Designing a minibinder against a Bacteroidales DUF2442 protein

A tryptophan in a loop is the landmark of this site on the DUF2442 domain-containing protein from Bacteroidales. Methionine, leucine, a second tryptophan and several acidic residues lie nearby.

Target sequence: MMKLIWVTDAKVCNGYELLVTFNDGCRNIFDCRILLEGGNALYEPLQDAKAFKEIALDGWTVTWKDGTIDVAPEFLYEKGIPVE

Starting binder, 93 residues: SLLYKKGVLQKLADISQENLEIIAFYQKKFRGDAEIMETLDHFEESFKKLKKMQLDLVASPSISDKDFNYLKKKFSRAYARFVTYVEKNLKNN

A model of the two together, with the target as the first chain:
């Protein structure tokens, strides 16, 4: 009934964009400037482009800074732009 | 304190194990449903990893605040996803 979404692959591209693949095979481009410009202090360390590029996956989503910074997989799914 | 952190992580590891047992129950019940099984298998992997990480830190001579808070956060999010998934998709209420 409700589809559970998680990230299976992610790559940094075009400055502050992520190419994200989900468990259902969908792929989105997500513009992380939405996070950086949203006023949430959690994401301030990612203003550094080098820090932004150092992503990892935790089994559910994209993370930074050894998992201390992340973004909901549903947010990446709902606010990203599908790639065809 | 170290003793406090170990106590909390041990409790979280016990809950991770309880969730693995609940997952095994639902894996038997829904073994003919590929989508549900894929999701349950993913939760199983998640709680197995969490349990291992929790117990590794319990056995450690020290636990940083960073590692402690990270594991609490990761457990809390996985647990919430699991409870919601079970209630909305498996309990039929």
């Amino acid at each position: 009934m409700m589809k559970l979404i998680w990230v299976t692959d992610a790559k940094v591209c075009n400055g502050y964009e992520l190419l994200v693949t989900f468990n259902d095979g969908c792929r989105n481009i997500f513009d992380c400037r939405i996070l950086l410009e949203g006023g949430n202090a959690l994401y301030e360390p990612l203003q550094d482009a080098k820090a932004f590029k150092e992503i990892a996956l935790d089994g559910w989503t994209v993370t930074w800074k050894d998992g201390t910074i992340d973004v909901a997989p549903e947010f990446l799914y709902e606010k990203g732009i599908p790639v065809e | 304190s170290l003793l406090y952190k170990k106590g909390v992580l041990q409790k979280l590891a016990d809950i991770s194990q309880e969730n693995l047992e609940i997952i095994a129950f639902y894996q038997k019940k829904f073994r003919g449903d590929a989508e549900i099984m894929e999701t349950l298998d993913h939760f199983e992997e998640s709680f197995k990893k969490l349990k291992k990480m929790q117990l590794d830190l319990v056995a450690s001579p020290s636990i940083s605040d960073k590692d402690f808070n990270y594991l609490k956060k990761k457990f809390s999010r996985a647990y919430a996803r699991f409870v919601t998934y079970v209630e909305k998709n498996l309990k039929n209420n």

All structures here are computed, and each change's effect is inferred from those predictions, not measured. Each step alters the working design, the best so far. Residues belong to the binder unless marked as the target's.

1. Problem: What follows from H to F at position 42 and K to L at position 66? Solution: Predicted binding is far weaker, with no reliable pose. H42, in helix 2, lies against target W6 and W60 and hydrogen-bonds to the target G59 backbone. K66, in helix 3, pairs with target D66. Neither replacement can make those polar bonds, so either may be responsible.

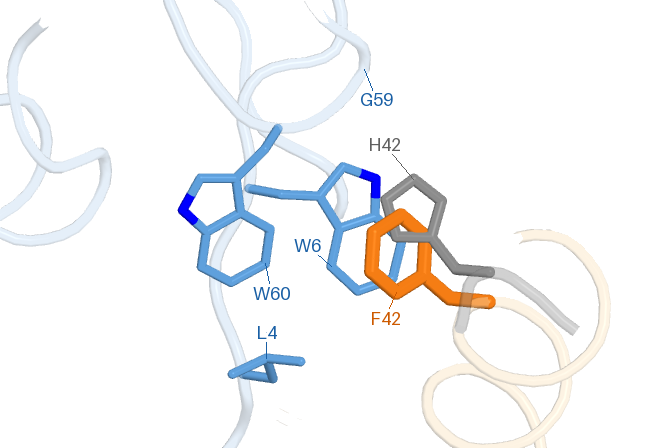
H to F at position 42 near target L4, W6, G59 and W60, with the old side chain gray, the new orange and target residues blue. Dashes in these pictures mark polar contacts in a single prediction; only those that persist from model to model count as bonds in the text.

2. Problem: What about H to S at position 42 with R to I at position 81? Solution: Computed binding drops sharply, and the complex cannot be placed confidently. Serine is probably too small to cover both target tryptophans, while isoleucine lacks the reach of R81, which extends from helix 3 to target W60.

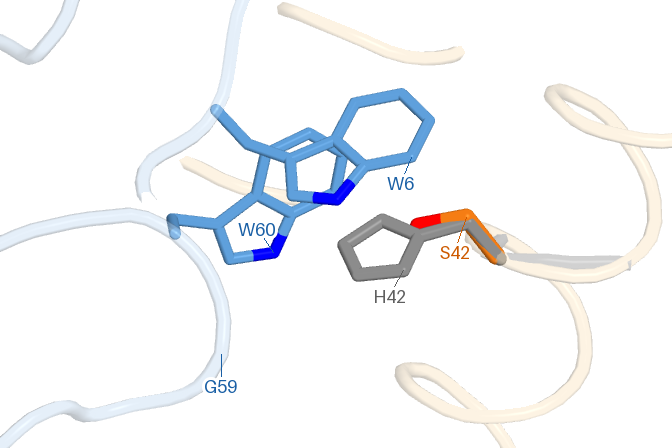
H to S at position 42, overlaid on the earlier pose, with target W6, G59 and W60.

3. Problem: How do Y to F at position 70 and A to R at position 78 fare? Solution: Predicted affinity is much lower, and no dependable pose emerges. Y70 rests on target G67, and A78 only grazes target W60. The missing hydroxyl could matter, or arginine may crowd the tryptophan.

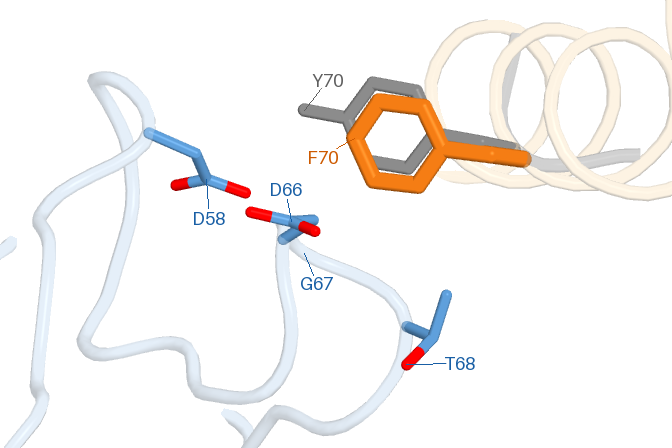
Y to F at position 70, overlaid on the earlier pose, with target D58, D66, G67 and T68.

4. Problem: What comes of T to F at position 39 and K to L at position 73? Solution: Predicted binding is about the same. F39 keeps threonine's contact with target L4 and adds target W6, which E38 also reaches. Position 73 stays peripheral. Extra contact brings no net gain, so neither substitution is kept.

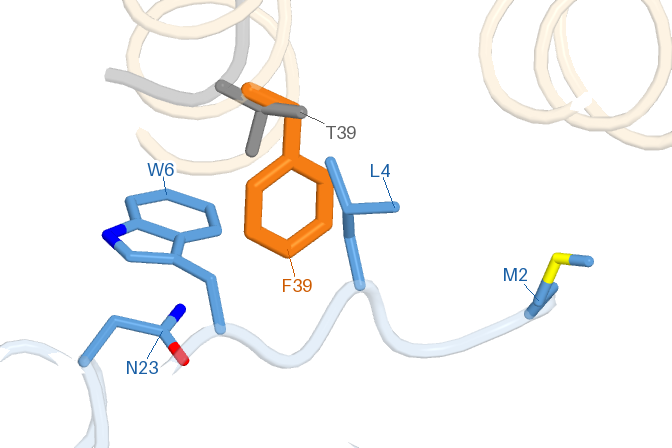
T to F at position 39 near target M2, L4, W6 and N23.

5. Problem: What happens with F to W at position 43 and N to Y at position 89? Solution: This is a far poorer predicted binder, without a trustworthy pose. F43 sits against target L4 and W60, and N89 hydrogen-bonds to the target M2 backbone. Larger side chains may not fit at one or both places.

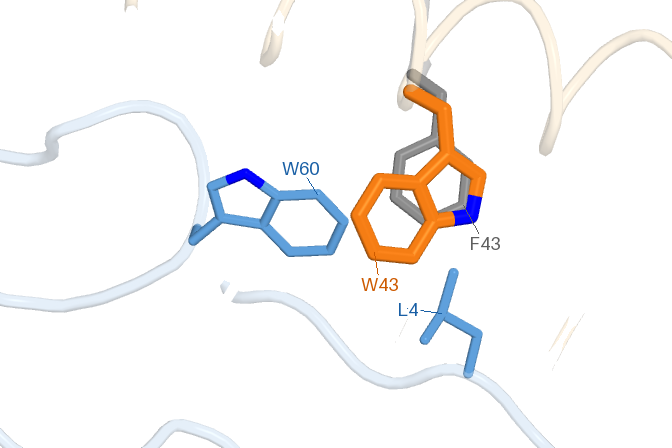
F to W at position 43 beside target L4 and W60.

6. Problem: What about F to L at position 43 with T to A at position 84? Solution: The pair is predicted to strengthen binding greatly, and both enter the working design. L43 keeps the contacts with target L4 and W60. A84, unlike threonine, settles against target M2, as does N89, while R81 reaches target L4 and E38 target W6. Smaller side chains plausibly let both helices sit closer.

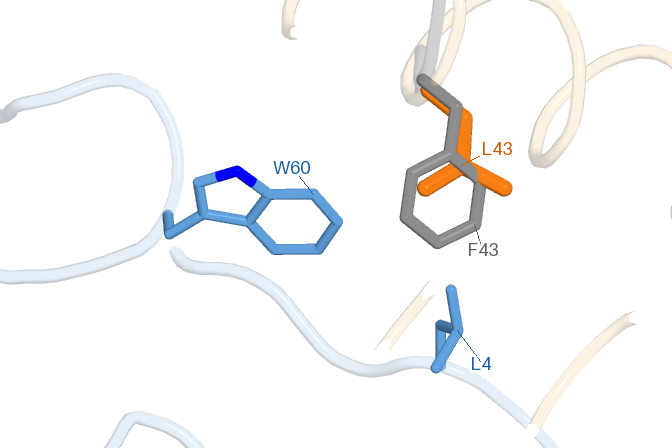
F to L at position 43 beside target L4 and W60.

7. Problem: How do K to P at position 73 and R to F at position 81 fare? Solution: Computed binding goes down. F81 keeps arginine's contacts with target L4 and W60 and adds target P73, while position 73 loses its faint contacts. Polar bonds even appear elsewhere. Proline may distort helix 3, or position 81 may prefer a positive charge.

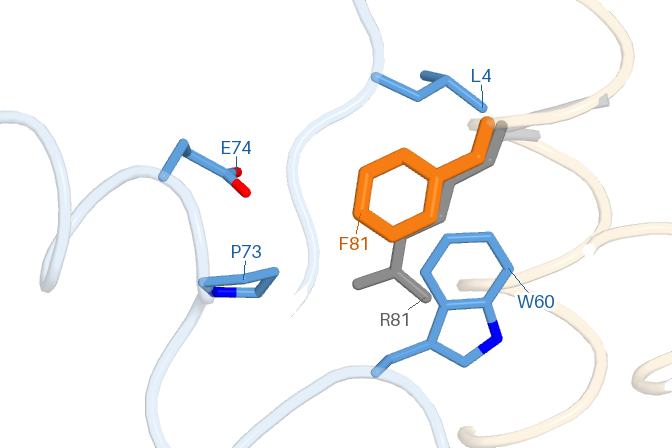
R to F at position 81 among target L4, W60, P73 and E74.

8. Problem: What follows from A to V at position 78 and K to E at position 88? Solution: Predicted affinity is higher, and both are kept. V78 packs against target W60, which alanine does not steadily touch. Position 88 meets target M2 with either charge. A small hydrophobic addition beside the tryptophan is the likelier explanation, though it is not tested alone.

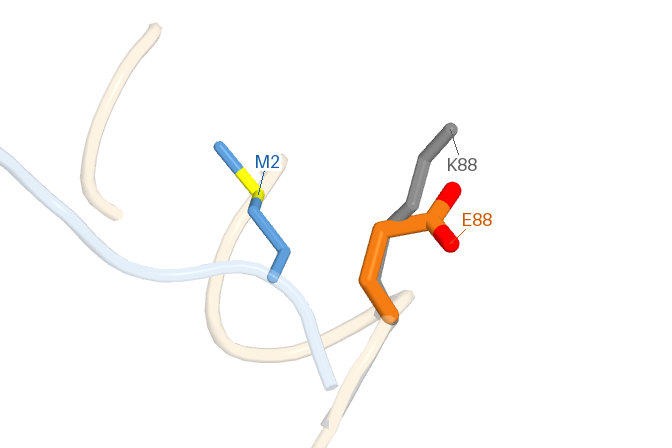
K to E at position 88 beside target M2.

9. Problem: What comes of K to V at position 72 and R to Q at position 77? Solution: Predicted binding is stronger, and both carry forward. Position 72 makes no lasting contact either way. Q77 trades a salt bridge with target D70 for a hydrogen bond, and K73 and K74 now pair with that aspartate. K74 gives up a bond to the target D58 backbone, and R81 gains target P73. Removing arginine may make room for the lysines.

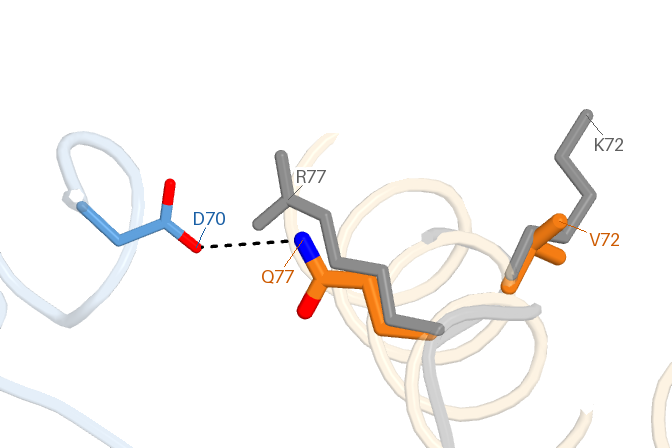
R to Q at position 77 and K to V at position 72, with target D70.

10. Problem: What happens with L to F at position 43 and E to M at position 88? Solution: The pair is predicted to weaken binding greatly. F43 still meets target L4 and W60, and M88 target M2, but N89 no longer packs against that methionine. Together with step 6, this suggests leucine fits position 43 better, although M88 may contribute.

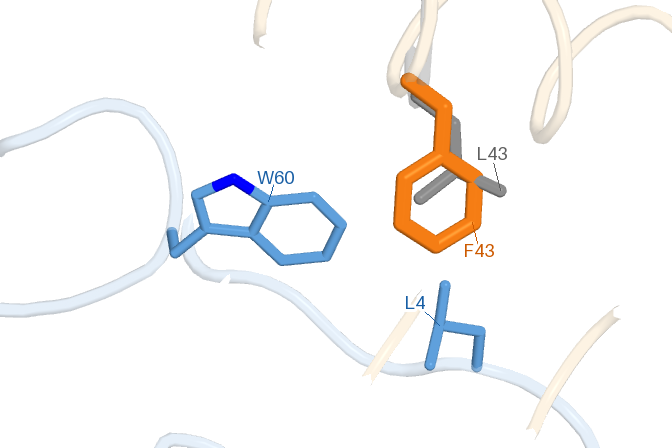
L to F at position 43 beside target L4 and W60.

11. Problem: How do Q to M at position 77 and N to S at position 89 fare? Solution: Predicted affinity is essentially unchanged, so the working design stands. M77 only brushes target D70, and K74 loses its bridge there. S89 stops packing against target M2 but keeps the backbone hydrogen bond and contact with target M1. The lost interactions appear dispensable.

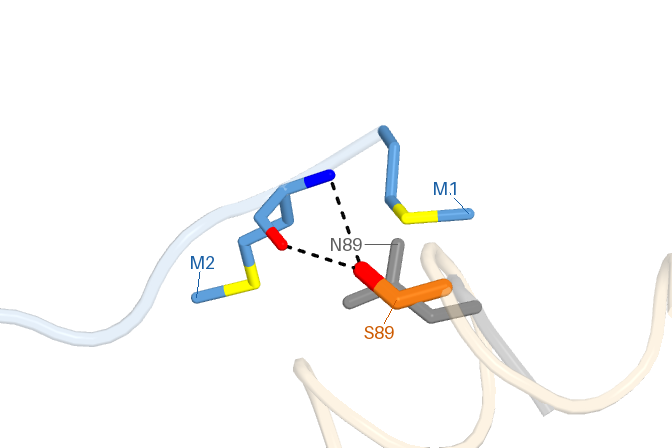
N to S at position 89 beside target M1 and M2.

12. Problem: What about T to V at position 39 with H to K at position 42? Solution: Computed binding falls steeply. V39 still touches target L4, and K42 reproduces histidine's contacts. S46 gains packing against target W60, while Y85 leaves target L4. These shifts explain little, but a flexible, charged lysine may suit the tryptophans less than a compact ring does.

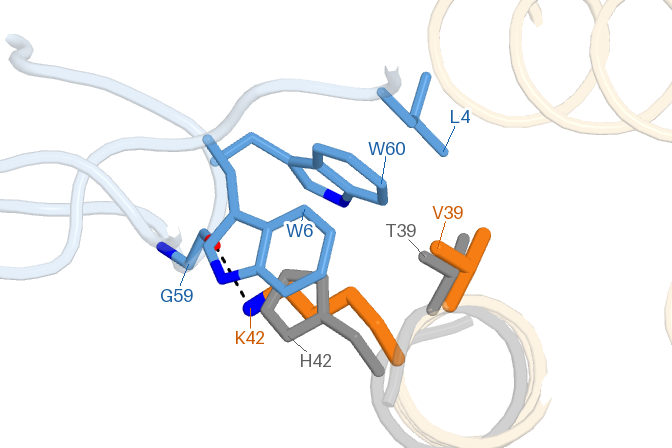
H to K at position 42 and T to V at position 39, with target L4, W6, G59 and W60.

13. Problem: What follows from E to R at position 38 and S to N at position 46? Solution: Predicted binding is much weaker. In helix 2, R38 nearly loses glutamate's contact with target W6, while N46 keeps serine's hydrogen bond to target W60 and adds packing. The K74 bridge to target D70 disappears, but that is tolerated in step 11. Charge reversal or crowding may be the cause.

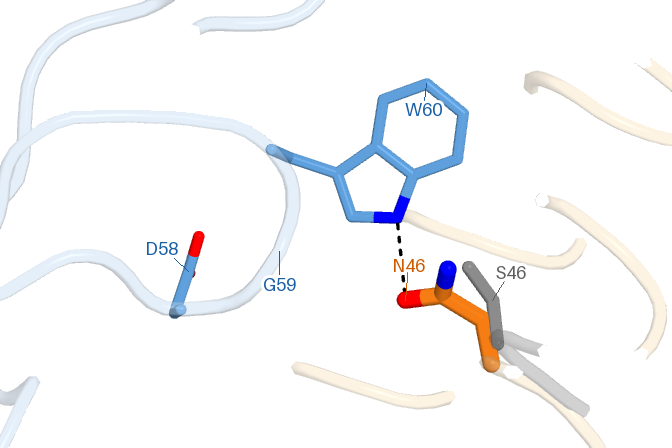
S to N at position 46 near target D58, G59 and W60.

14. Problem: What comes of R to Q at position 81 and A to E at position 84? Solution: This is a poorer predicted binder. Q81 keeps target L4 but loses target W60 and P73, and a salt bridge with target E74 becomes a hydrogen bond. E84 still touches target M2, though it puts a charge against a hydrophobic side chain. Either change could be costly.

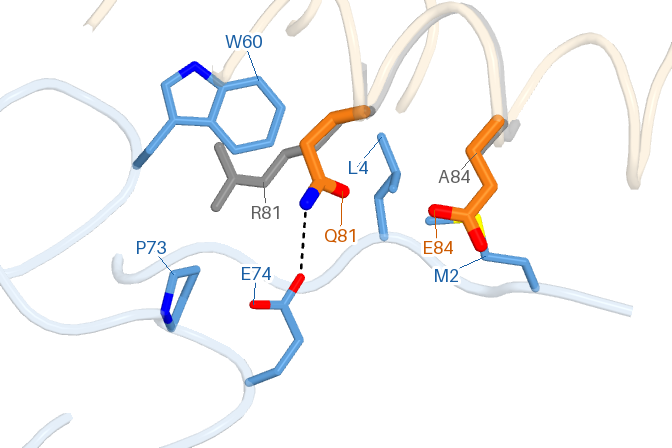
R to Q at position 81 and A to E at position 84, with target M2, L4, W60, P73 and E74.

15. Problem: What happens with H to Y at position 42 and K to E at position 74? Solution: Predicted affinity is far lower, and the pose becomes uncertain. Tyrosine may be too large for histidine's place by the target tryptophans. K74 bridges target D58 and D70, which would probably repel glutamate.

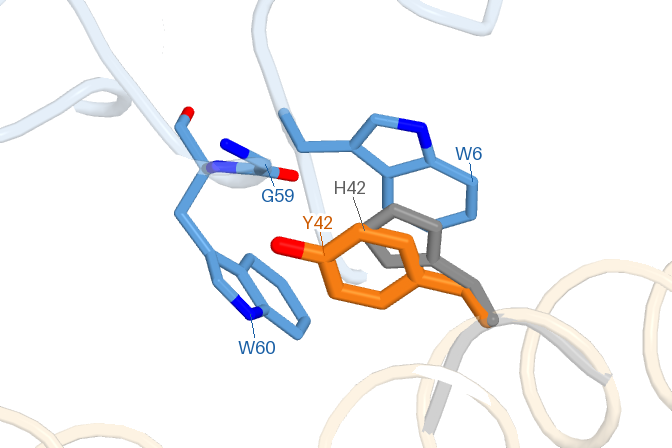
H to Y at position 42, overlaid on the earlier pose, with target W6, G59 and W60.

16. Problem: How do Q to N at position 77 and E to N at position 88 fare? Solution: Computed binding holds about level, and neither is kept. The shorter N77 loses target D70, while N88 still touches target M2. Neither glutamine's hydrogen bond nor glutamate's charge seems essential.

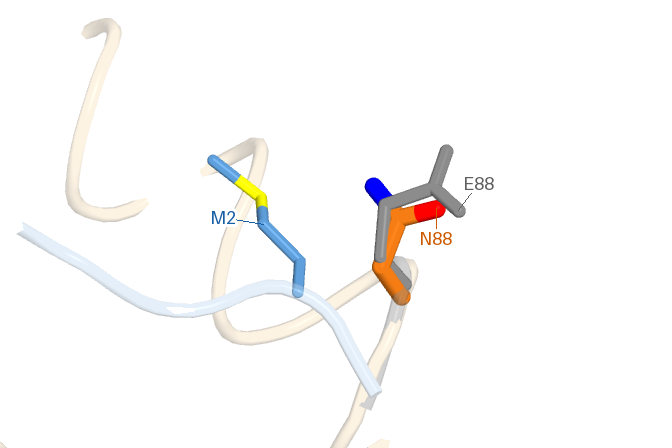
E to N at position 88 beside target M2.

The best design comes from step 9 and carries L43, V72, Q77, V78, A84 and E88. It is a far better predicted binder than the start, with a confidently modelled interface.

Final sequence: SLLYKKGVLQKLADISQENLEIIAFYQKKFRGDAEIMETLDHLEESFKKLKKMQLDLVASPSISDKDFNYLVKKFSQVYARFVAYVEENLKNN

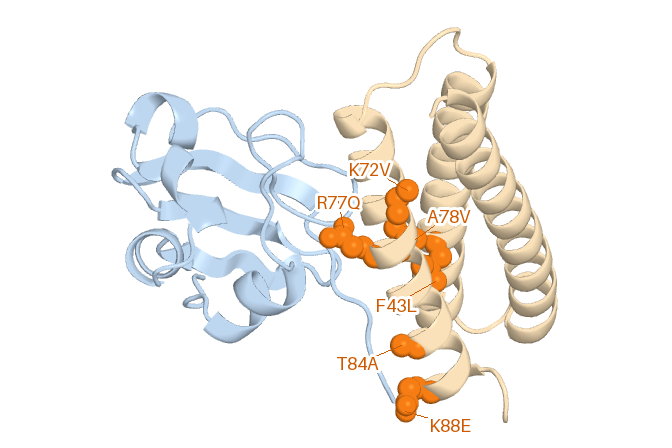
The final complex, with the target pale blue, the binder pale orange and side chains that differ from the start as orange spheres.

Because substitutions come in pairs, single-position preferences remain inferences. The predictions favor a snug fit around target L4, W6 and W60: histidine at 42, leucine at 43, a small polar residue at 46, valine at 78 and a long, positive arginine at 81, which also reaches target E74. Near target M2, they favor alanine at 84 and a backbone hydrogen-bonding partner at 89. Lysines at 66, 73 and 74 complement the target's aspartates, while positions 77 and 88 allow some variety. The predictions argue against replacing H42, large aromatics at 43, proline within helix 3, and negative charge facing target D58 and D70.